# Reading an antibody interface on SH3 domain-binding glutamic acid-rich-like protein

A helix glutamate sits at the heart of this site, accepting hydrogen bonds from the backbone of an antibody's heavy-chain loops. It belongs to our target, the SH3 domain-binding glutamic acid-rich-like protein of Neognathae birds. Every structure here is predicted, and every verdict on binding is computed from those models rather than measured.

Target sequence: MVIRVFVASSSGSVAIKKRQQDVVRFLEANRIEFEEVDITMSEEKRQWMYKNIPEDRQPAQGNPLPPQIFSDDRYCGDYDGFFESKESNTVFSFLGLKPSLASKES

Starting antibody Fv: VH: QITLKESGPTLVKPTQTLTLTCTFSGFSLSTGGIGVSWIRQPPGKALEWLASIYKYIPNIYNPSLKSRLTVTKDTSKNQVVLTMTNMDPVDTATYYCARIGRGGLHYWGQGTLVTVSS VL: DIQMTQSPSSLSTSVGDRVTITCRASQDISDNLAWYQQKPGKAPKLLIYDATSLQSGVASRFSGSGSGTDFTFTISSLQPEDVATYFCQQLYGLPLTFGQGTKLEIK

H: and L: mark the antibody's heavy and light chains, and target residues have no prefix. Numbering runs sequentially along each chain. Each round mutates the parent sequence, meaning the best design so far.

The glutamate is Glu28, and at the start it bonds to the backbone of H:Gly33 in CDR-H1 and of H:Lys55 through H:Ile57 in CDR-H2. Nearby, Arg31 lies in a target loop and meets both antibody chains.

## Round 1: H:Ile57 to Tyr

Problem: What happens in CDR-H2 on mutating H:Ile57 to Tyr?

Solution: Predicted binding is far weaker. The isoleucine rests against Arg25, Glu28 and Ala29 on the helix, while the variant has no reliable docked position. A long aromatic side chain may fit poorly this close to the helix. The parent sequence stays.

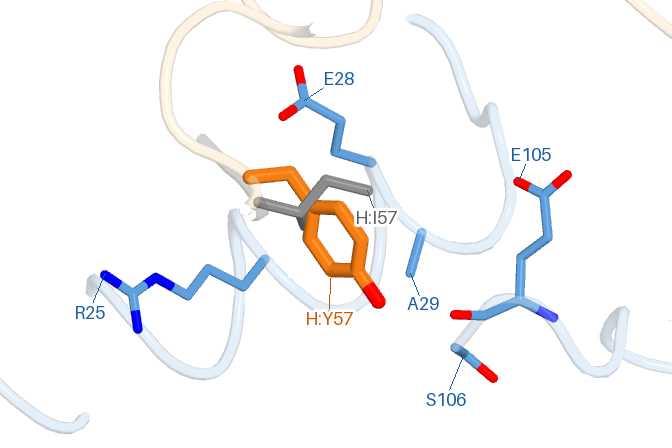
H:Ile57 to Tyr, overlaid on the parent pose, with the old side chain gray, the new one orange, and target residues including Arg25, Glu28 and Ala29 blue. Here and below, any dashes link polar atoms that lie close in one sampled model; the discussion ignores those that don't recur across predictions.

## Round 2: H:Ile34 to Val and L:Asn32 to Asp

Problem: How does the design fare with H:Ile34 to Val in CDR-H1 and L:Asn32 to Asp in CDR-L1?

Solution: It scores above the parent sequence, and both mutations carry forward. Valine touches Glu33 as isoleucine does. L:Asn32 only grazes Leu101, whereas the aspartate forms a salt bridge with Lys104. That charge pair may outweigh losses elsewhere, including the hydrogen bond from L:Asp31 to Ser100, but neither mutation is tested alone.

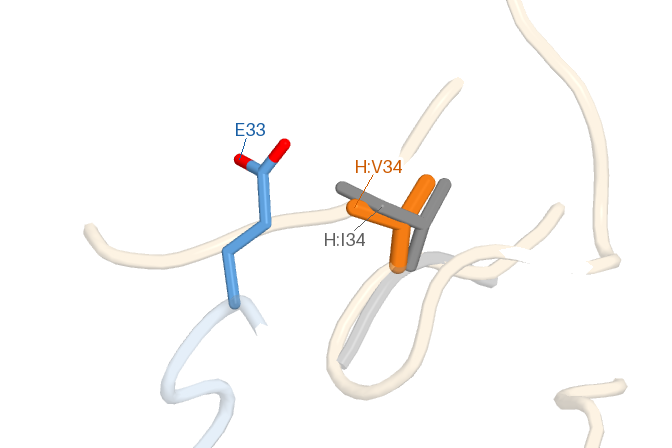
H:Ile34 to Val beside target Glu33.

## Round 3: H:Val34 to Ile and H:His106 to Asp

Problem: What comes of returning H:Val34 to Ile while changing H:His106 to Asp in CDR-H3?

Solution: The pair is predicted to improve binding and joins the parent sequence. H:Ile34 keeps the Glu33 contact, and neither H:His106 nor its replacement steadily touches the target. Elsewhere, L:Asp32 gains a salt bridge with Arg31, and H:Arg102 bonds to the Asn30 backbone, though it also nears the like charge of Arg31. The benefit may be indirect and cannot be assigned to either mutation.

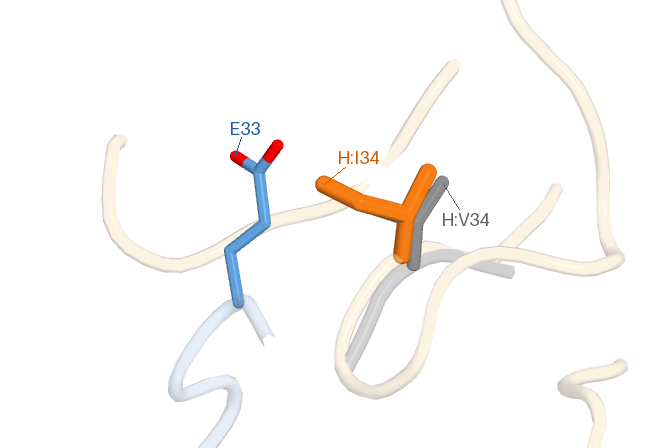
H:Val34 to Ile beside target Glu33.

## Round 4: H:Tyr56 to His

Problem: What does a smaller polar ring, H:Tyr56 to His, do in CDR-H2?

Solution: The variant is a much poorer predicted binder and is set aside. Tyrosine lies against Val24, Glu28, Phe34 and Glu36, and hydrogen-bonds to Glu36 on a target strand. With histidine, no convincing complex emerges. Its shorter side chain probably cannot supply the same packing and reach.

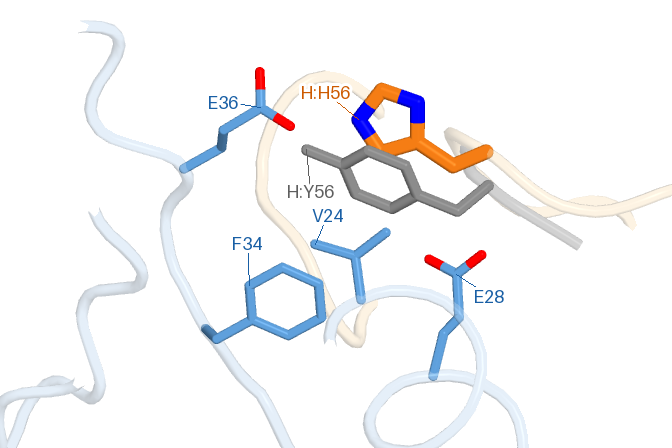
H:Tyr56 to His, placed on the parent pose among Val24, Glu28, Phe34 and Glu36.

## Round 5: H:Lys55 to Ala and H:Arg102 to Lys

Problem: How do H:Lys55 to Ala in CDR-H2 and H:Arg102 to Lys in CDR-H3 act together?

Solution: They are expected to reduce affinity sharply, so neither is kept. In the parent, H:Lys55 bonds to Glu28 through its backbone, while H:Arg102 leans on Arg31 and Phe92 and hydrogen-bonds to Asn30, Arg31 and Ser100. The variant's placement is uncertain. Lysine lacks arginine's flat, hydrogen-bonding guanidinium group, which may matter, but the alanine could also contribute.

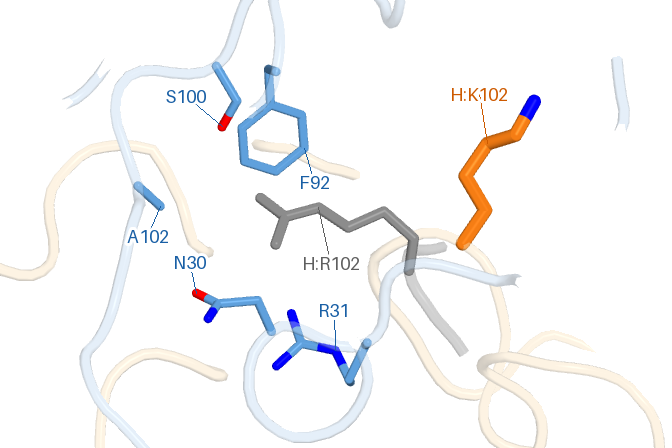
H:Arg102 to Lys, overlaid on the parent pose near Asn30, Arg31, Phe92 and Ser100.

## Round 6: H:Gly33 to Ile

Problem: What follows when H:Gly33 to Ile adds a side chain to CDR-H1?

Solution: The design scores far below the parent sequence, which keeps its glycine. That residue offers a backbone hydrogen bond to Glu28, and the isoleucine variant finds no dependable binding position. A side chain here likely crowds the target or reshapes the loop.

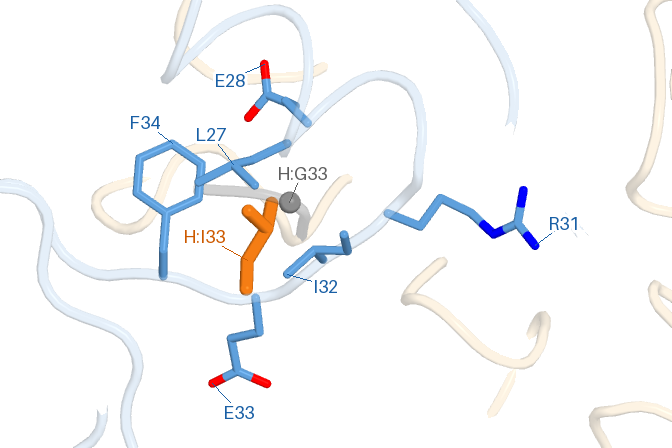
H:Gly33 to Ile, placed on the parent pose near Glu28, Arg31, Glu33 and Phe34.

## Round 7: H:Tyr54 to Gln and H:Gly101 to Trp

Problem: What is the effect of H:Tyr54 to Gln in CDR-H2 with H:Gly101 to Trp in CDR-H3?

Solution: Predicted binding is much weaker, and both are dropped. H:Tyr54 normally packs against Glu28, and the H:Gly101 backbone bonds to Arg31. The new complex is too uncertain to read, so lost ring packing and crowding by tryptophan both remain plausible causes.

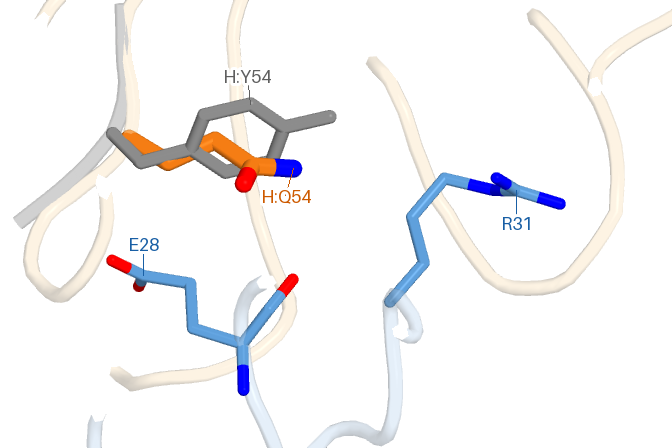
H:Tyr54 to Gln, overlaid on the parent pose with Glu28 and Arg31.

## Round 8: H:Gly32 to Tyr and L:Leu91 to Tyr

Problem: How does the interface respond to H:Gly32 to Tyr in CDR-H1 and L:Leu91 to Tyr in CDR-L3?

Solution: The pair is predicted to impair binding severely, and the parent sequence stands. H:Gly32 pairs backbone to backbone with Phe34, while L:Leu91 touches Arg31 and makes backbone hydrogen bonds to it and Lys104. The variant cannot be placed with confidence. Either ring might push these close partners apart.

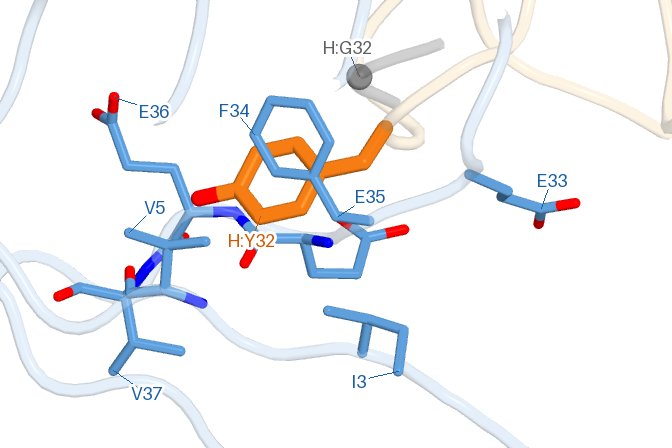
H:Gly32 to Tyr, placed on the parent pose near Ile3, Val5 and Glu33 through Val37.

## Round 9: L:Ser30 to Leu

Problem: What does L:Ser30 to Leu do at the rim of the interface, in CDR-L1?

Solution: It scores far below the parent sequence and is not retained. Serine only brushes Leu101 and Ala102, and leucine finds no steady partner. The antibody shifts on the target, and H:Arg102 loses its contact with Phe92. Serine's faint contacts do not explain so large an effect.

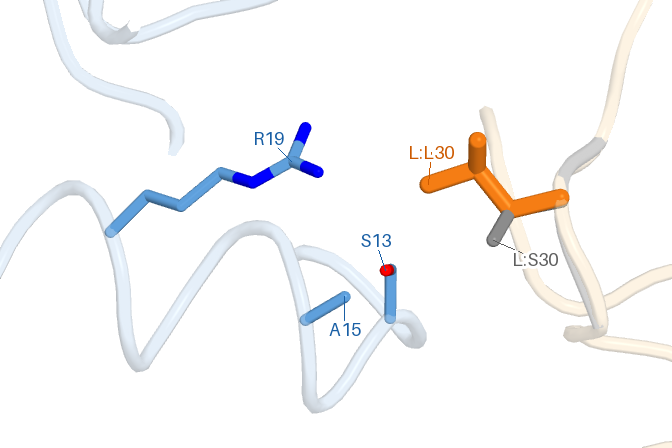
L:Ser30 to Leu, with the parent antibody laid onto the new pose near Ser13, Ala15 and Arg19.

## Round 10: H:Tyr56 to Phe

Problem: What happens when H:Tyr56 to Phe removes just a hydroxyl?

Solution: Expected affinity falls steeply, so tyrosine stays. Phenylalanine could in principle cover Val24 and Phe34, but its side chain cannot hydrogen-bond to Glu36, and no trustworthy pose results. This suggests that the polar link to Glu36 helps anchor the loop.

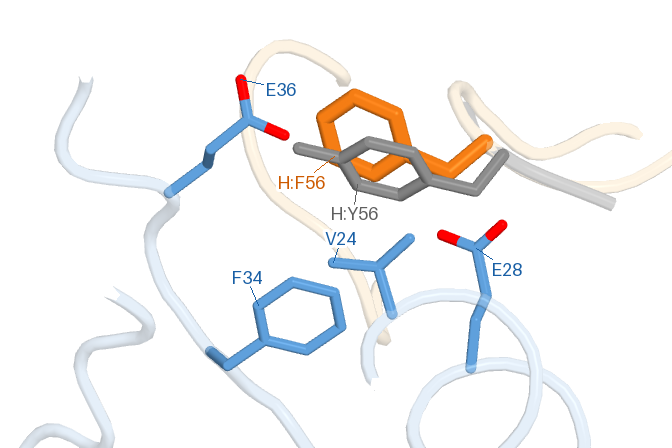
H:Tyr56 to Phe, overlaid on the parent pose among Val24, Glu28, Phe34 and Glu36.

## Round 11: H:Tyr56 to Trp

Problem: How does a larger ring, H:Tyr56 to Trp, compare?

Solution: This is a far poorer predicted binder, and the parent sequence is unchanged. Tyrosine's fit between Val24, Phe34 and Glu36 gives way to an unresolved interface. Tryptophan can donate a hydrogen bond, but its width and the position of its donor probably do not suit Glu36.

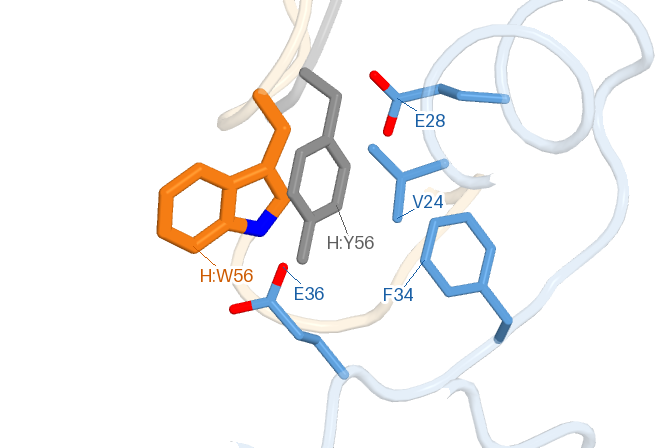
H:Tyr56 to Trp, placed on the parent pose among Val24, Glu28, Phe34 and Glu36.

## Round 12: H:Gly33 to Glu and H:Tyr54 to Lys

Problem: What do the new charges of H:Gly33 to Glu and H:Tyr54 to Lys bring?

Solution: Together they are predicted to impair binding greatly, and both are discarded. Each original residue contacts Glu28, glycine by its backbone and tyrosine by packing, but the variant has no credible docking. The added glutamate may crowd and repel Glu28, and lysine may be a poor stand-in for a ring.

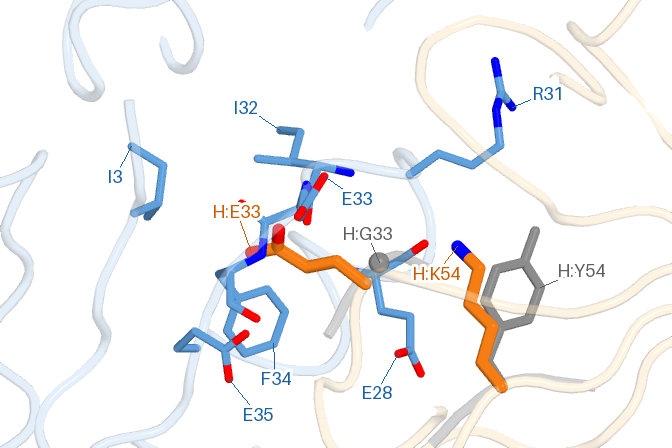
H:Gly33 to Glu and H:Tyr54 to Lys, overlaid on the parent pose near Glu28, Arg31, Glu33 and Phe34.

## Round 13: L:Pro95 to Arg

Problem: What results from changing L:Pro95 to Arg in CDR-L3?

Solution: The mutation is expected to enhance affinity and enters the parent sequence. Neither residue steadily contacts the target. Elsewhere, H:Tyr54 gains packing against Arg31 and L:Leu94 against Ala29, while H:Arg102 nears the like charge of Lys104. L:Asp32 loses its salt bridge to Arg31, and L:Leu91 its bond to Lys104. Replacing proline may let the loop settle differently, though these mixed changes give no clear explanation.

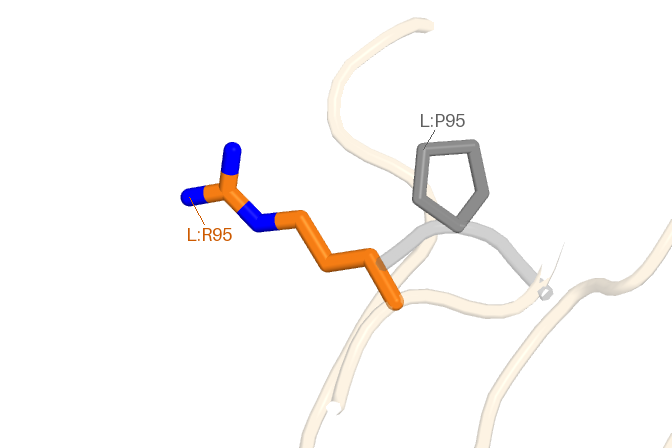
L:Pro95 to Arg, with no target residue near enough to draw.

## Round 14: H:Ile57 to Pro and H:Arg102 to Ser

Problem: Where do H:Ile57 to Pro and H:Arg102 to Ser leave the design?

Solution: It scores far below the parent sequence and goes no further. Proline trades isoleucine's helix packing and Glu28 bond for a backbone bond to Arg25. Serine makes a backbone bond to Arg31 but loses Asn30 and Phe92. The antibody moves, and H:Gly33 and H:Lys55 also release Glu28. Proline's lack of a backbone NH may contribute, and new salt bridges from L:Asp32 and L:Asp50 to Arg31 apparently cannot compensate.

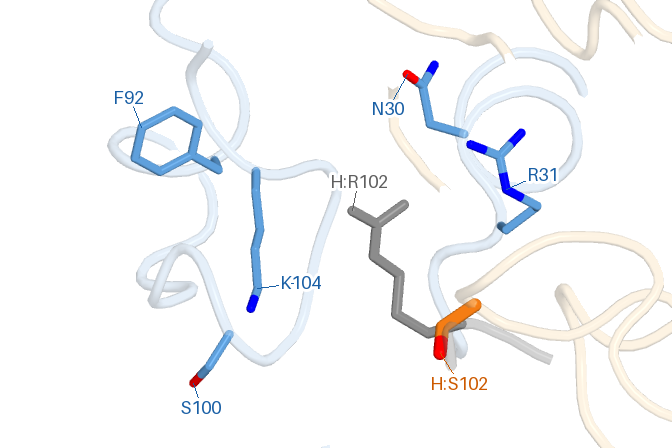
H:Arg102 to Ser with Asn30, Arg31, Phe92, Ser100 and Lys104.

## Round 15: H:Tyr56 to Lys and H:Ile60 to Val

Problem: How does CDR-H2 perform with H:Tyr56 to Lys and H:Ile60 to Val?

Solution: Predicted binding is far weaker, so neither carries forward. Lysine retains the Val24 and Glu28 contacts and forms a salt bridge with Glu36, as H:Lys55 now does, but it misses Phe34. Neither H:Ile60 nor valine steadily meets the target. Other contacts slip, including that of H:Ile57 with Ala29. Charge pairing seems not to replace the ring, although the valine's share is unknown.

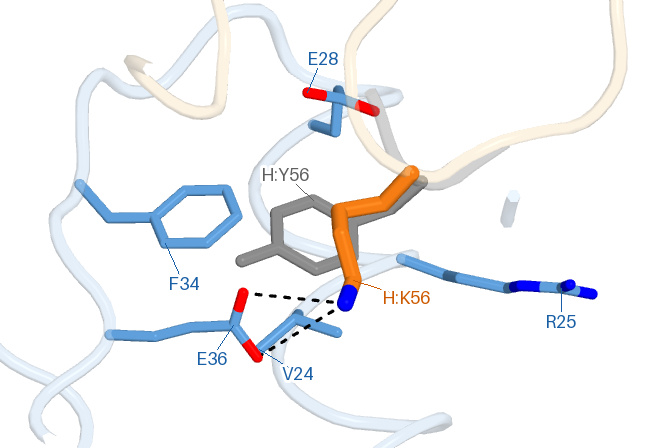
H:Tyr56 to Lys with Val24, Arg25, Glu28, Phe34 and Glu36.

## Round 16: H:Gly33 to Gln and H:Ile57 to Phe

Problem: What is the outcome of combining H:Gly33 to Gln with H:Ile57 to Phe?

Solution: The combination is expected to reduce affinity greatly, and the parent sequence holds. Both original residues bond to Glu28 through their backbones, with isoleucine also lying along the helix. The variant has no well-defined pose. Extra bulk at either position could be responsible, consistent with rounds 1 and 6.

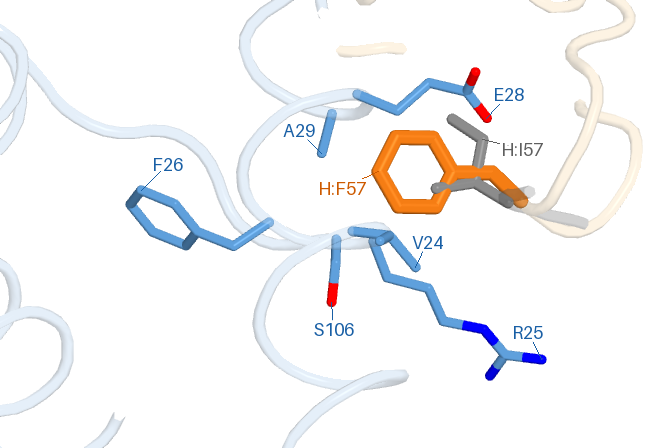
H:Ile57 to Phe, placed on the parent pose near Val24, Arg25, Glu28 and Ala29.

## What this target wants from a binder

The best design comes from round 13 and is a far better predicted binder than the start, with a confidently modelled interface. Its net mutations are L:Asn32 to Asp, H:His106 to Asp and L:Pro95 to Arg.

Final sequence: VH: QITLKESGPTLVKPTQTLTLTCTFSGFSLSTGGIGVSWIRQPPGKALEWLASIYKYIPNIYNPSLKSRLTVTKDTSKNQVVLTMTNMDPVDTATYYCARIGRGGLDYWGQGTLVTVSS VL: DIQMTQSPSSLSTSVGDRVTITCRASQDISDDLAWYQQKPGKAPKLLIYDATSLQSGVASRFSGSGSGTDFTFTISSLQPEDVATYFCQQLYGLRLTFGQGTKLEIK

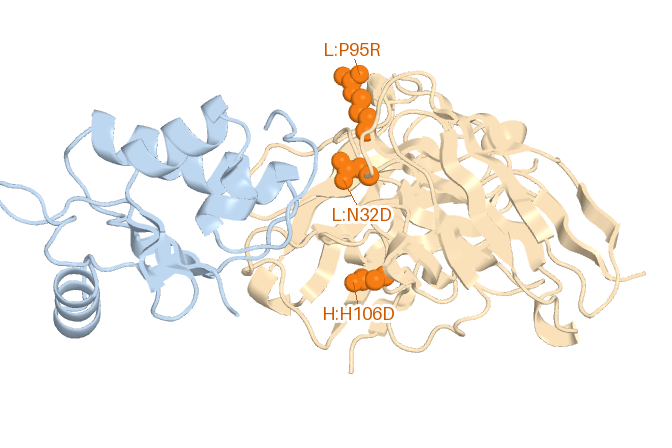
The final complex, with the target pale blue, the antibody pale orange, and side chains that differ from the start as orange spheres.

The predictions favor heavy-chain loops that hold Glu28 with their backbone. That calls for tiny H:Gly33, aliphatic H:Ile57 against the helix, and H:Tyr56, with a ring for Val24 and Phe34 and a hydroxyl for Glu36. Single mutations support each of these choices.

The favored design also keeps H:Gly32 against Phe34, surrounds Arg31 with aromatic H:Tyr54, small H:Gly101, long H:Arg102 and aliphatic L:Leu91, and offers acidic L:Asp32 to Lys104. The evidence here is less specific because these positions change only in pairs. Away from the main contacts, the predictions prefer L:Arg95 to proline and L:Ser30 to leucine.

They disfavor bulk at the contacting glycines, a ring in place of H:Ile57, and every tested substitute for H:Tyr56. They also disfavor designs that gain salt bridges while giving up close packing and backbone hydrogen bonds.